# A nanobody against a TetR/AcrR family regulator

A leucine on a helix of the target, a TetR/AcrR family transcriptional regulator from an Oscillospiraceae bacterium, lies where the binding loops of the starting nanobody converge. Methionine, valine and more leucine extend this nonpolar surface, and charged residues, mostly acidic, border it.

Target sequence: MLKHQNVRDRLIDNTIRIIAENGFDKTTTKAIVSGTDINEAYIYRDFTDKEDLFVKVFDRLDEELLDQLIQHLPVLYMEELELKLRCRVYFEAIWRFMTSNKEKCLTFVRYYYTPYFEKYSATKHKQRYQPLLEKFSNFFIDEADVWMILNHILNVMLDFATKVHNDQMSKDDNYPEHIFRVVYNSIEQYFKKTQEQSKNH

Starting nanobody: QVQLQESGGGLVQPGGSLRLSCAASGSINSNHLVGWYRQAPGKQREPVAISINPSSPSYAEPVKGRFTISRDNAQNKVYLQMNSLKPEDTAVYYCWLFNRSTLRSSWGQGTQVTVSS

In silico complex, binder last:
């Protein structure tokens, strides 16, 4: 059953859809309200301008991605499981989120590579992720740049998820395993060594 | 995709026991992790017990020593024995199957467990 949704949230949702369909550069205020009962002028009631709307779109998408990363974090602490296996489970959860949310995934990636990200969003983005970085640092050696590692992981996953959404990659059941290996092998050297690798098997 | 169906939830007094069962529509084999997650009202879904077939289960800290996961591959069933139940264990419990070769999760619909006097 649909809940009542205010005009502000409807504008954000429509903007996500239009960016995913048309790309960032072709997303006009007229396109954002097209097919709705919302007058184009309402954008300026809730947002300072179109750029402010785009910033708020990114904030929502970024919060949703962070929520997923935090939600699944507890599996990484199931310490009787081998670390690589815990990482496989964590990876699949985030991969499923990215590949099940085409419009959000495409819009996130498109905004991330605009000049607006650096101008308006990069500092807040890093600040928003600080609680996750504190948790992730527990797995890495002190010399590791955990923020760089997290960005590497997410950028690789989002790139491949975008290719899946654009039908540029196979949806083969084994393909997530190949992406996992690329990501895992690239960061494995930065994990803390564990003394508990000699369990029987 | 494998379908999962939980049973065995209900209302129980603190200190009591329940055994949850999960029936899978397809084969459970050596490529599968089996597990149980739970979600309390207003909280995020969290892992409770995860087993690599057959011998080295892992448990979330709050349930260690009280809960036991097991599996019957011949019957395609997964179980969670929950002993010494506490009000904090009140949640919807979800069966989970993970194919570690394909990286695919399957989830059940959930069964309610309520621990209250």
């Amino acid at each position: 059953m649909l809940k009542h949704q205010n005009v502000r949230d409807r504008l954000i949702d429509n903007t996500i859809r239009i960016i995913a369909e048309n790309g960032f550069d072709k997303t006009t205020t007229k396109a954002i309200v097209s097919g709705t009962d919302i007058n184009e002028a309402y954008i300026y009631r809730d947002f300072t301008d179109k750029e402010d709307l785009f910033v708020k779109v990114f904030d929502r998408l970024d919060e949703e991605l962070l929520d997923q990363l935090i939600q699944h974090l507890p599996v990484l602490y199931m310490e009787e499981l081998e670390l690589k296996l815990r990482c496989r489970v964590y990876f699949e959860a985030i991969w499923r989120f990215m590949t099940s949310n085409k419009e959000k995934c495409l819009t996130f990636v498109r905004y991330y590579y605009t000049p607006y990200f650096e101008k308006y969003s990069a500092t807040k983005h890093k600040q928003r992720y600080q609680p996750l970085l504190e948790k992730f640092s527990n797995f890495f050696i002190d010399e590791a740049d955990v923020w760089m590692i997290l960005n590497h992981i997410l950028n690789v996953m989002l790139d491949f998820a975008t290719k899946v959404h654009n039908d540029q990659m196979s949806k083969d059941d084994n393909y997530p395993e190949h992406i996992f290996r690329v990501v895992y092998n690239s960061i494995e050297q930065y994990f803390k060594k564990t003394q508990e690798q000699s369990k029987n098997h | 995709q494998v379908q999962l169906q939980e049973s065995g939830g209900g209302l129980v007094q603190p200190g009591g026991s329940l055994r949850l069962s999960c029936a899978a529509s397809g084969s459970i084999n050596s490529n599968h992790l089996v597990g149980w997650y739970r979600q309390a009202p207003g909280k995020q879904r969290e892992p409770v017990a995860i087993s690599i077939n057959p011998s080295s289960p892992s448990y979330a800290e709050p349930v260690k020593g009280r809960f036991t996961i097991s599996r019957d591959n011949a019957q395609n069933k997964v179980y969670l024995q929950m002993n010494s139940l506490k009000p904090e264990d009140t949640a919807v419990y979800y069966c989970w199957l993970f194919n570690r070769s394909t990286l695919r999760s399957s989830w059940g619909q959930g069964t309610q467990v309520t621990v209250s006097s």

Every structure and outcome here is a computed prediction, untested by experiment. Residues are numbered sequentially along each chain, without an antibody numbering scheme. Each mutant is made from and compared with the template, meaning the best design so far.

## The nonpolar surface and its borders

The first mutant combines S58M and F98Y. The binder's Ser58, in CDR2, rests against target Met78, Glu80 and Leu81, while Phe98, in CDR3, lies on target Arg88, Val89 and Glu92. This mutant may well bind far less tightly than the template. No reliable bound arrangement emerges. Both side chains grow and could crowd the interface, but their effects cannot be separated.

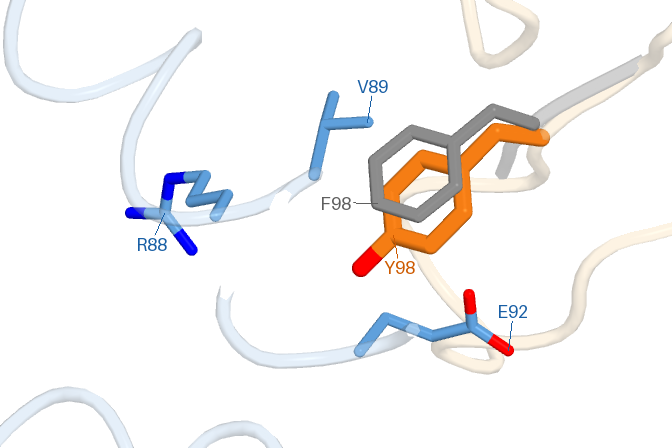
F98Y overlaid on the template's pose, with the old side chain gray, the new one orange, and target Arg88, Val89 and Glu92 blue. The close-ups each come from a single predicted structure, whose polar contacts are dashed; only those that persist from model to model count as bonds in the text.

R100I replaces a CDR3 arginine that leans on target Leu85. The mutation is predicted to be a large loss for binding, and the complex becomes uncertain. Isoleucine might seem a natural partner for leucine, but its short, branched chain perhaps cannot follow the path of arginine's flexible stem.

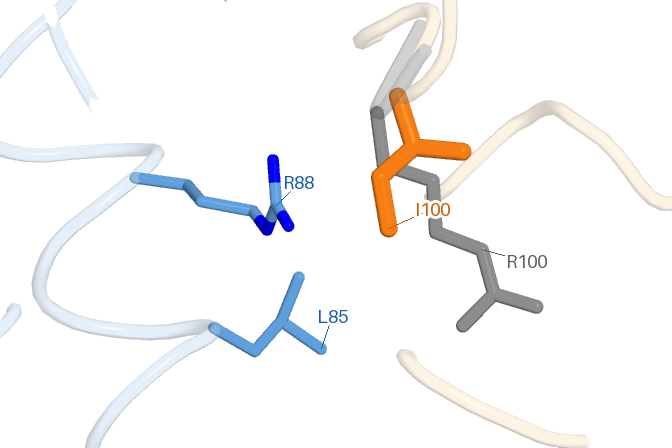
R100I overlaid on the template's pose, beside target Leu85 and Arg88.

F98T exchanges the ring lying on target Arg88, Val89 and Glu92 for a small polar side chain. Predicted binding deteriorates sharply, with no dependable placement of the nanobody. Threonine probably cannot cover the valine and the hydrocarbon stems of its charged neighbours as a phenyl ring does.

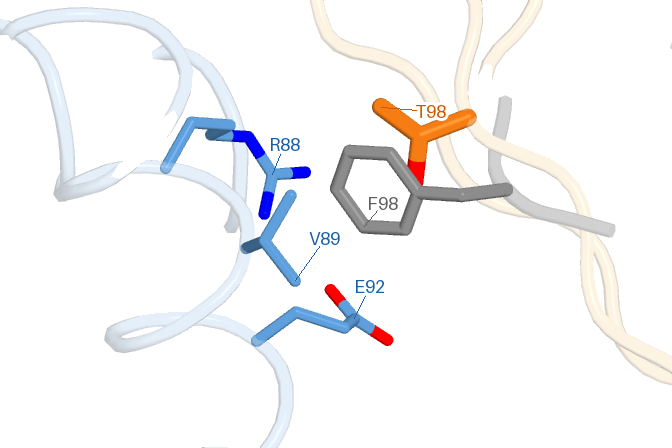
F98T with target Arg88, Val89 and Glu92.

I50L alters a CDR2 residue nestled against target Met78 and Leu81. Binding is expected to decrease greatly relative to the template, and the leucine's contacts cannot be assigned. The two isomers have the same size and similar hydrophobicity, so the position of the branch appears to matter.

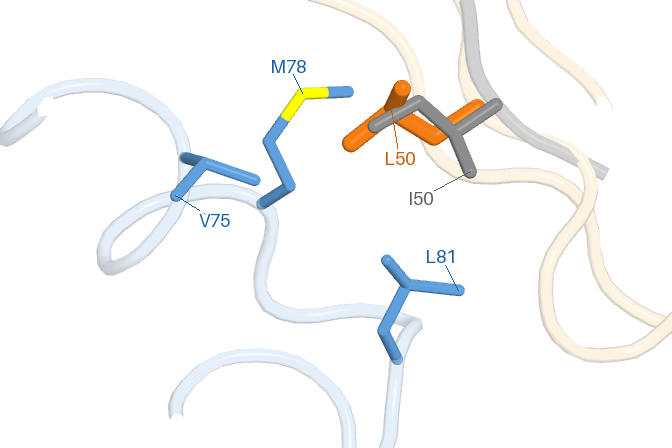
I50L overlaid on the template's pose, with target Val75, Met78 and Leu81.

## CDR2 and the loop around target Glu80

S56V changes a CDR2 serine that has no lasting contact with the target. Modelled engagement wanes steeply, leaving no well-defined complex. The contacts do not explain this, although a β-branched residue could alter the shape of the loop.

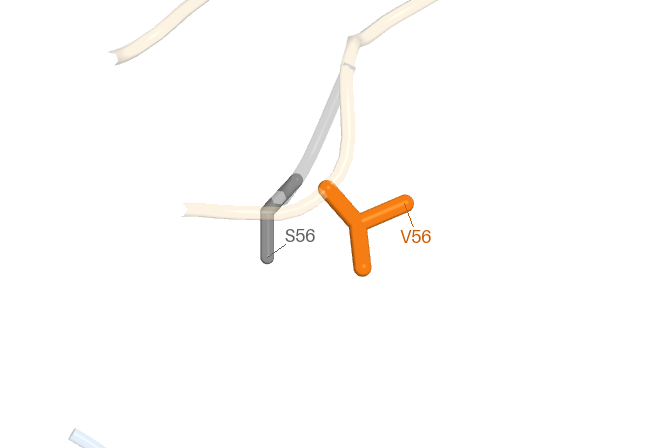
S56V overlaid on the template's pose, with no target residue near enough to draw.

The next change is S58V, at the serine touching target Met78, Glu80 and Leu81. The predicted hold on the target is much looser, and the bound geometry is unresolved. Despite the nonpolar neighbours, there may be room here only for a small residue, a reading that also fits the mutant containing S58M.

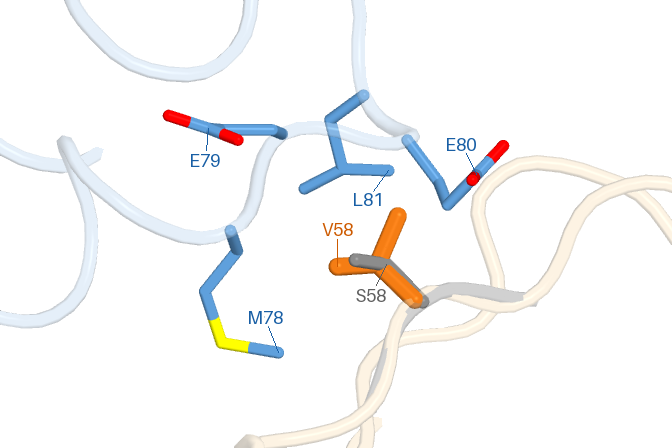
S58V overlaid on the template's pose, with target Met78, Glu79, Glu80 and Leu81.

N31S in CDR1 and S56R in CDR2 together replace residues that have no regular partner on the target. The mutant may well bind more tightly than the template, as modelled, and both mutations are carried forward. Ser31 still makes no persistent contact, while Arg56 just grazes target Glu80. A positive charge plausibly suits this acidic loop, but neither mutation is tested alone.

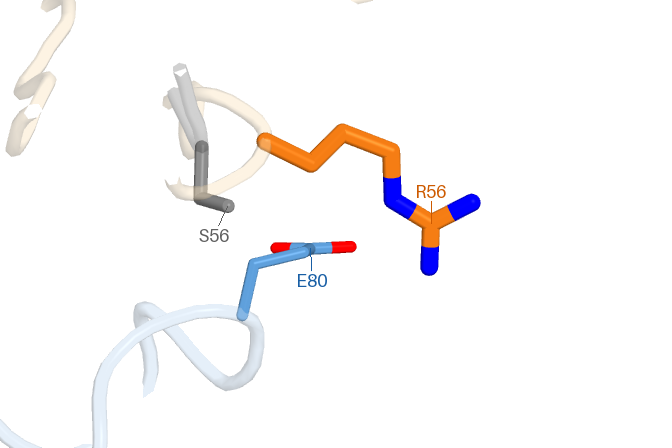
S56R with target Glu80.

## CDR3 and the charged rim

S101A and R104G both fall in CDR3, where Ser101 brushes target Glu177 and Arg104 lies against target Asp173 in a salt bridge. Together they are a large computed loss for binding. Ala101 keeps the faint touch on Glu177, whereas Gly104 has no stable partner. The missing salt bridge is a likely cause, perhaps with added loop flexibility, though S101A may contribute.

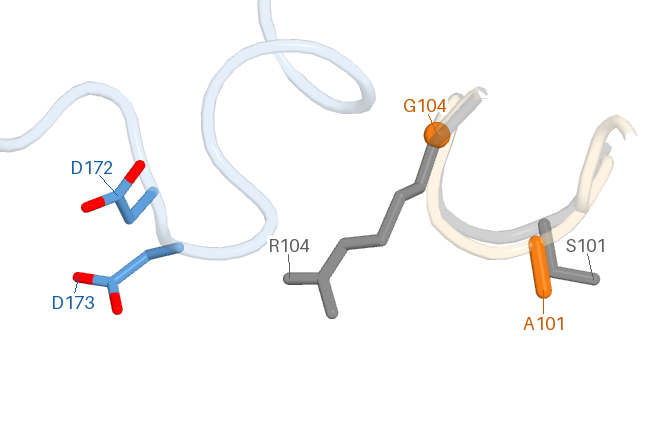
R104G and S101A, with target Asp172 and Asp173.

L103A shortens a CDR3 leucine lodged among target Arg88, Phe91, Pro176, Glu177 and Phe180. Binding probably deteriorates severely, and the prediction settles on no clear complex. Alanine presumably gives up much of the leucine's packing and supplies nothing in exchange.

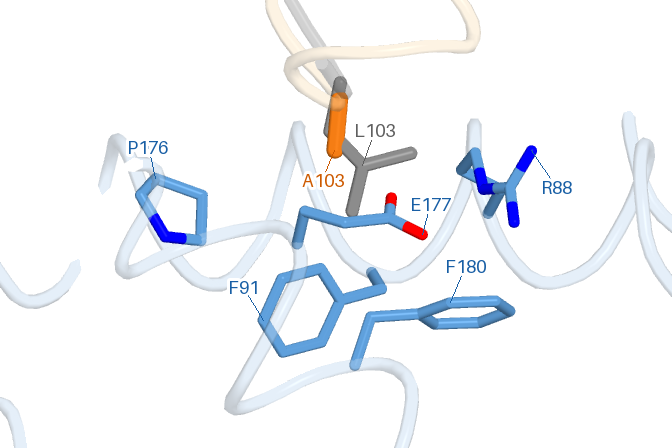
L103A with target Arg88, Phe91, Pro176, Glu177 and Phe180.

S105H replaces a CDR3 serine that is hydrogen-bonded to target Glu92. Binding is expected to fall far below that of the template. The histidine cannot be placed with confidence. Its ring can form hydrogen bonds too, but may be too bulky for a spacing that suits serine's hydroxyl.

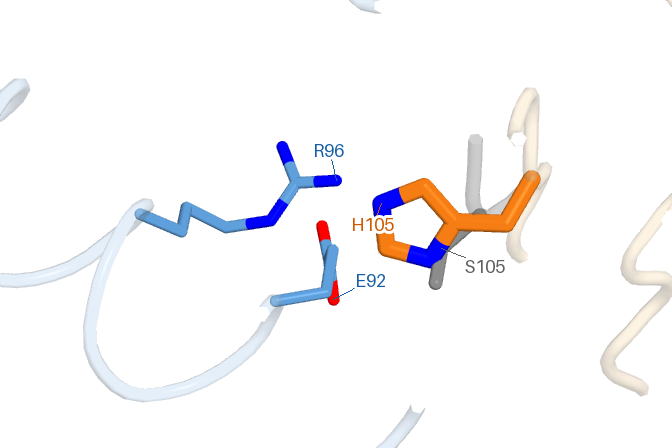
S105H overlaid on the template's pose, with target Glu92 and Arg96.

## Target Leu85 and the surfaces on either side

L33N puts an amide in place of the CDR1 leucine that meets target Leu85. Predicted engagement wanes drastically, and no trustworthy binding mode remains. Asparagine is close to leucine in shape, so the likely problem is polarity: a leucine surface cannot replace the hydrogen bonds that an amide makes with water.

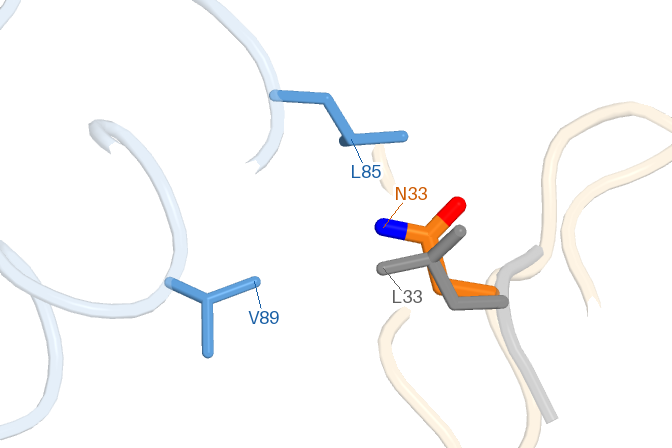
L33N overlaid on the template's pose, with target Leu85 and Val89.

P57D changes a CDR2 proline in glancing contact with target Glu80. The computed hold is far looser, with the nanobody's position left in doubt. Aspartate brings negative charge toward a loop containing target Glu79, Glu80 and Glu82, which makes repulsion a reasonable explanation.

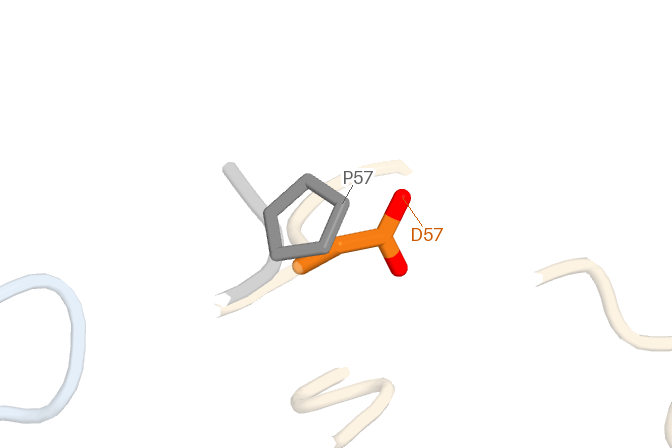
P57D, with no target residue near enough to draw.

L103S introduces a hydroxyl where the binder's leucine contacts target Arg88, Phe91, Pro176, Glu177 and Phe180. By prediction, this mutant may well bind more tightly than the template, and it becomes the new template. Ser103 loses the phenylalanine contacts but stays against Arg88 and Glu177, forming a hydrogen bond to the glutamate. Since alanine fares poorly here, the gain probably comes from the hydroxyl and not simply from smaller size.

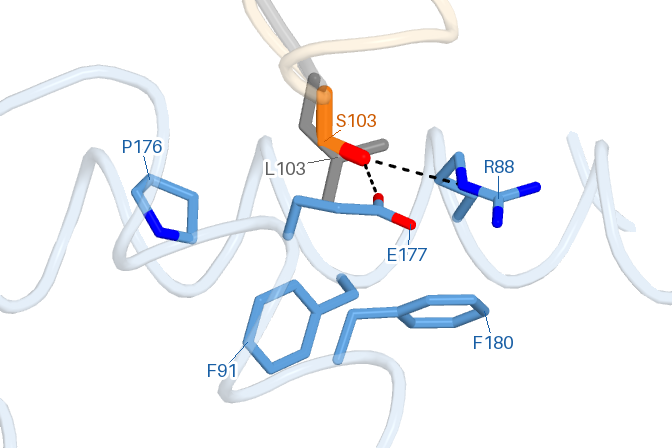
L103S with target Arg88, Phe91, Pro176, Glu177 and Phe180.

R100I is next paired with R104H. In this template Arg100 rests on target Leu85, and Arg104 only skims target Glu92, Lys171 and Asp173. The pair is a heavy predicted loss for binding and yields no credible complex. R100I was already damaging in the starting design, so little can be concluded about the histidine.

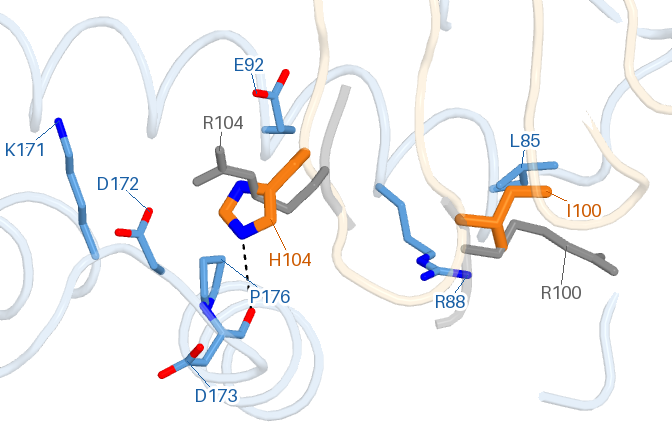
R100I and R104H, with target residues including Leu85, Glu92, Lys171 and Asp173.

P57T substitutes a neutral, polar residue for the proline at the edge of target Glu80. Modelled binding improves, and the mutation joins the template. Thr57 itself touches target Glu80 and Leu81 only lightly, but Glu80 gains a hydrogen bond from binder Ser58 and a salt bridge from Lys64 of the binder's framework. Replacing proline may let this segment settle against the glutamate, provided the replacement lacks the negative charge that aspartate brings.

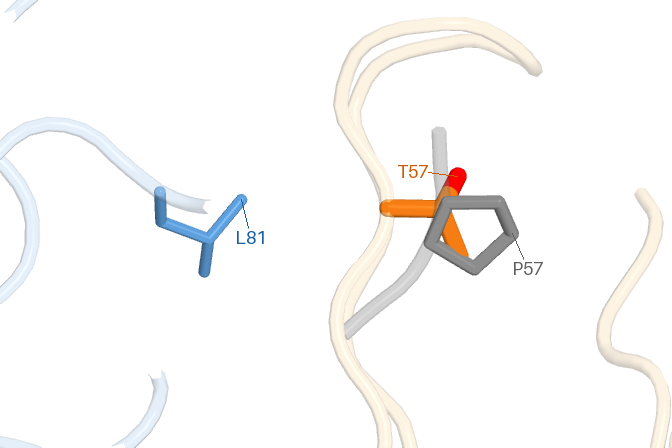
P57T with target Leu81.

R100I now appears alone on the updated template, where the arginine still lies against target Leu85. Binding is expected to decrease steeply, again without a definite bound structure. The recurrence suggests that the preference for arginine over isoleucine is independent of the changes made elsewhere.

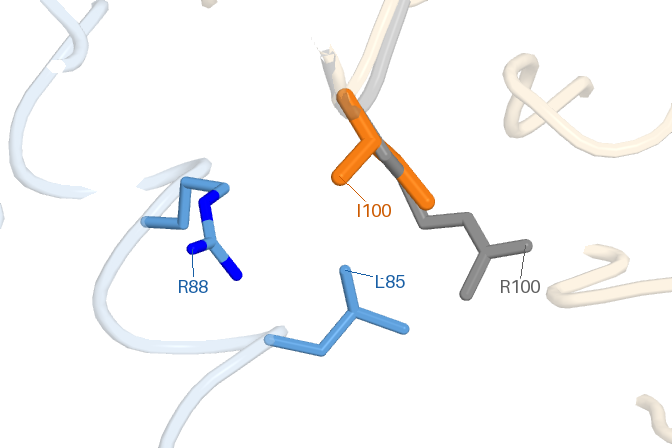
R100I overlaid on the updated template's pose, with target Leu85 and Arg88.

## CDR2 near target Glu82

I52A trims a CDR2 isoleucine that also touches target Leu85. Predicted engagement persists about unchanged, and the template keeps its isoleucine. Ala52 makes no sustained contact, while binder Thr102 comes to rest on target Asn174. That contact may offset the loss, or binder Leu33 and Arg100 may cover Leu85 well enough.

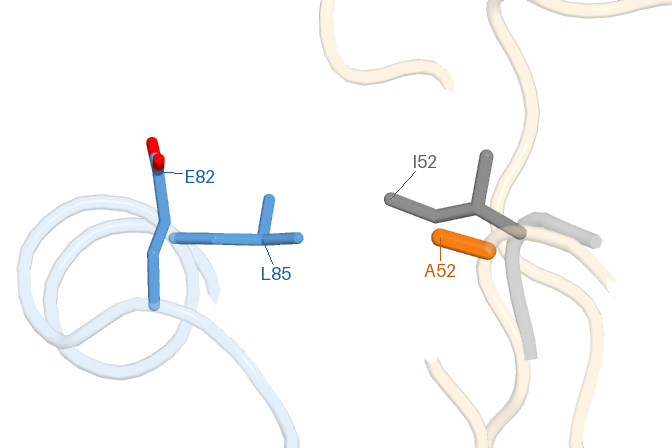
I52A with target Glu82 and Leu85.

R56Y replaces the CDR2 arginine, which in this template forms a salt bridge with target Glu82. The modelled hold is much looser, and no contacts can be stated with confidence. Tyrosine is large and can form hydrogen bonds but is uncharged, which supports the inference that this position benefits from positive charge.

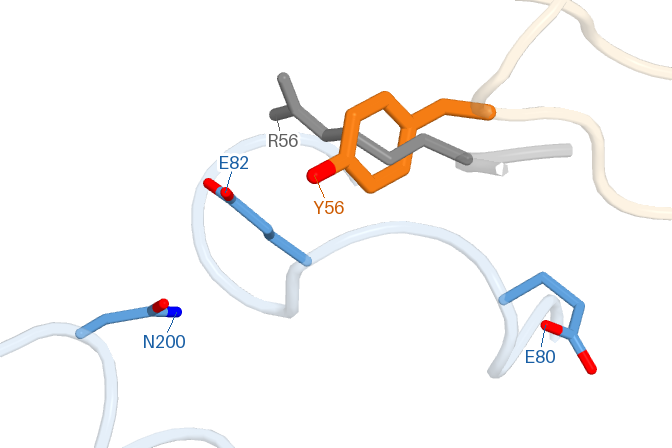
R56Y with target Glu80, Glu82 and Asn200.

## The interface as a whole

The best design carries N31S, S56R, P57T and L103S. It is predicted to bind far better than the starting nanobody, and its interface is modelled with confidence.

Final nanobody: QVQLQESGGGLVQPGGSLRLSCAASGSINSSHLVGWYRQAPGKQREPVAISINPSRTSYAEPVKGRFTISRDNAQNKVYLQMNSLKPEDTAVYYCWLFNRSTSRSSWGQGTQVTVSS

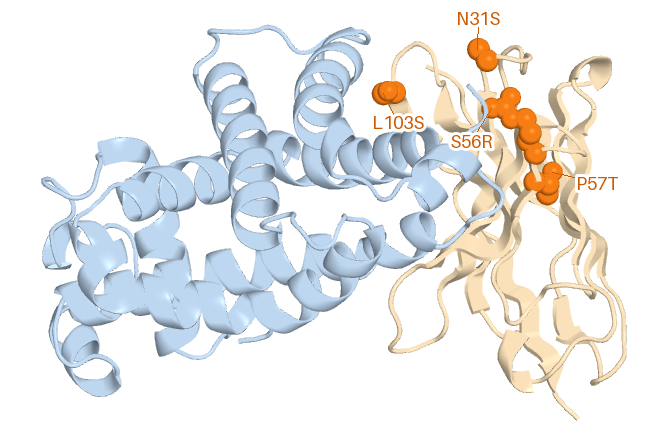
The final complex, with the target pale blue, the binder pale orange and the side chains that differ from the start as orange spheres.

The predictions favor a closely fitted nonpolar centre. Binder Leu33 and Arg100 lie on target Leu85, Ile50 meets target Met78 and Leu81, and Phe98 covers target Arg88, Val89 and Glu92. Nearby, binder position 52 tolerates alanine. Binder Gln44, Pro47 and Trp96 add packing, but their importance is untested.

Around that centre, the predictions favor positive charges and small hydroxyl groups. Binder Arg56, Lys64 and Arg104 pair with target Glu82, Glu80 and Asp173, respectively. Ser58, apparently helped by threonine at 57, hydrogen-bonds to target Glu80, as Ser103 does to target Arg88 and Glu177, and Ser105 to target Glu92 and Arg96.

They disfavor a binder with negative charge at 57, valine or tyrosine at 56, added bulk at 58 or 105, alanine at 103, or smaller polar residues at 33 and 98. Hydrophobicity alone is a poor guide even at the centre, where the predictions prefer isoleucine to leucine at 50 and arginine to isoleucine at 100.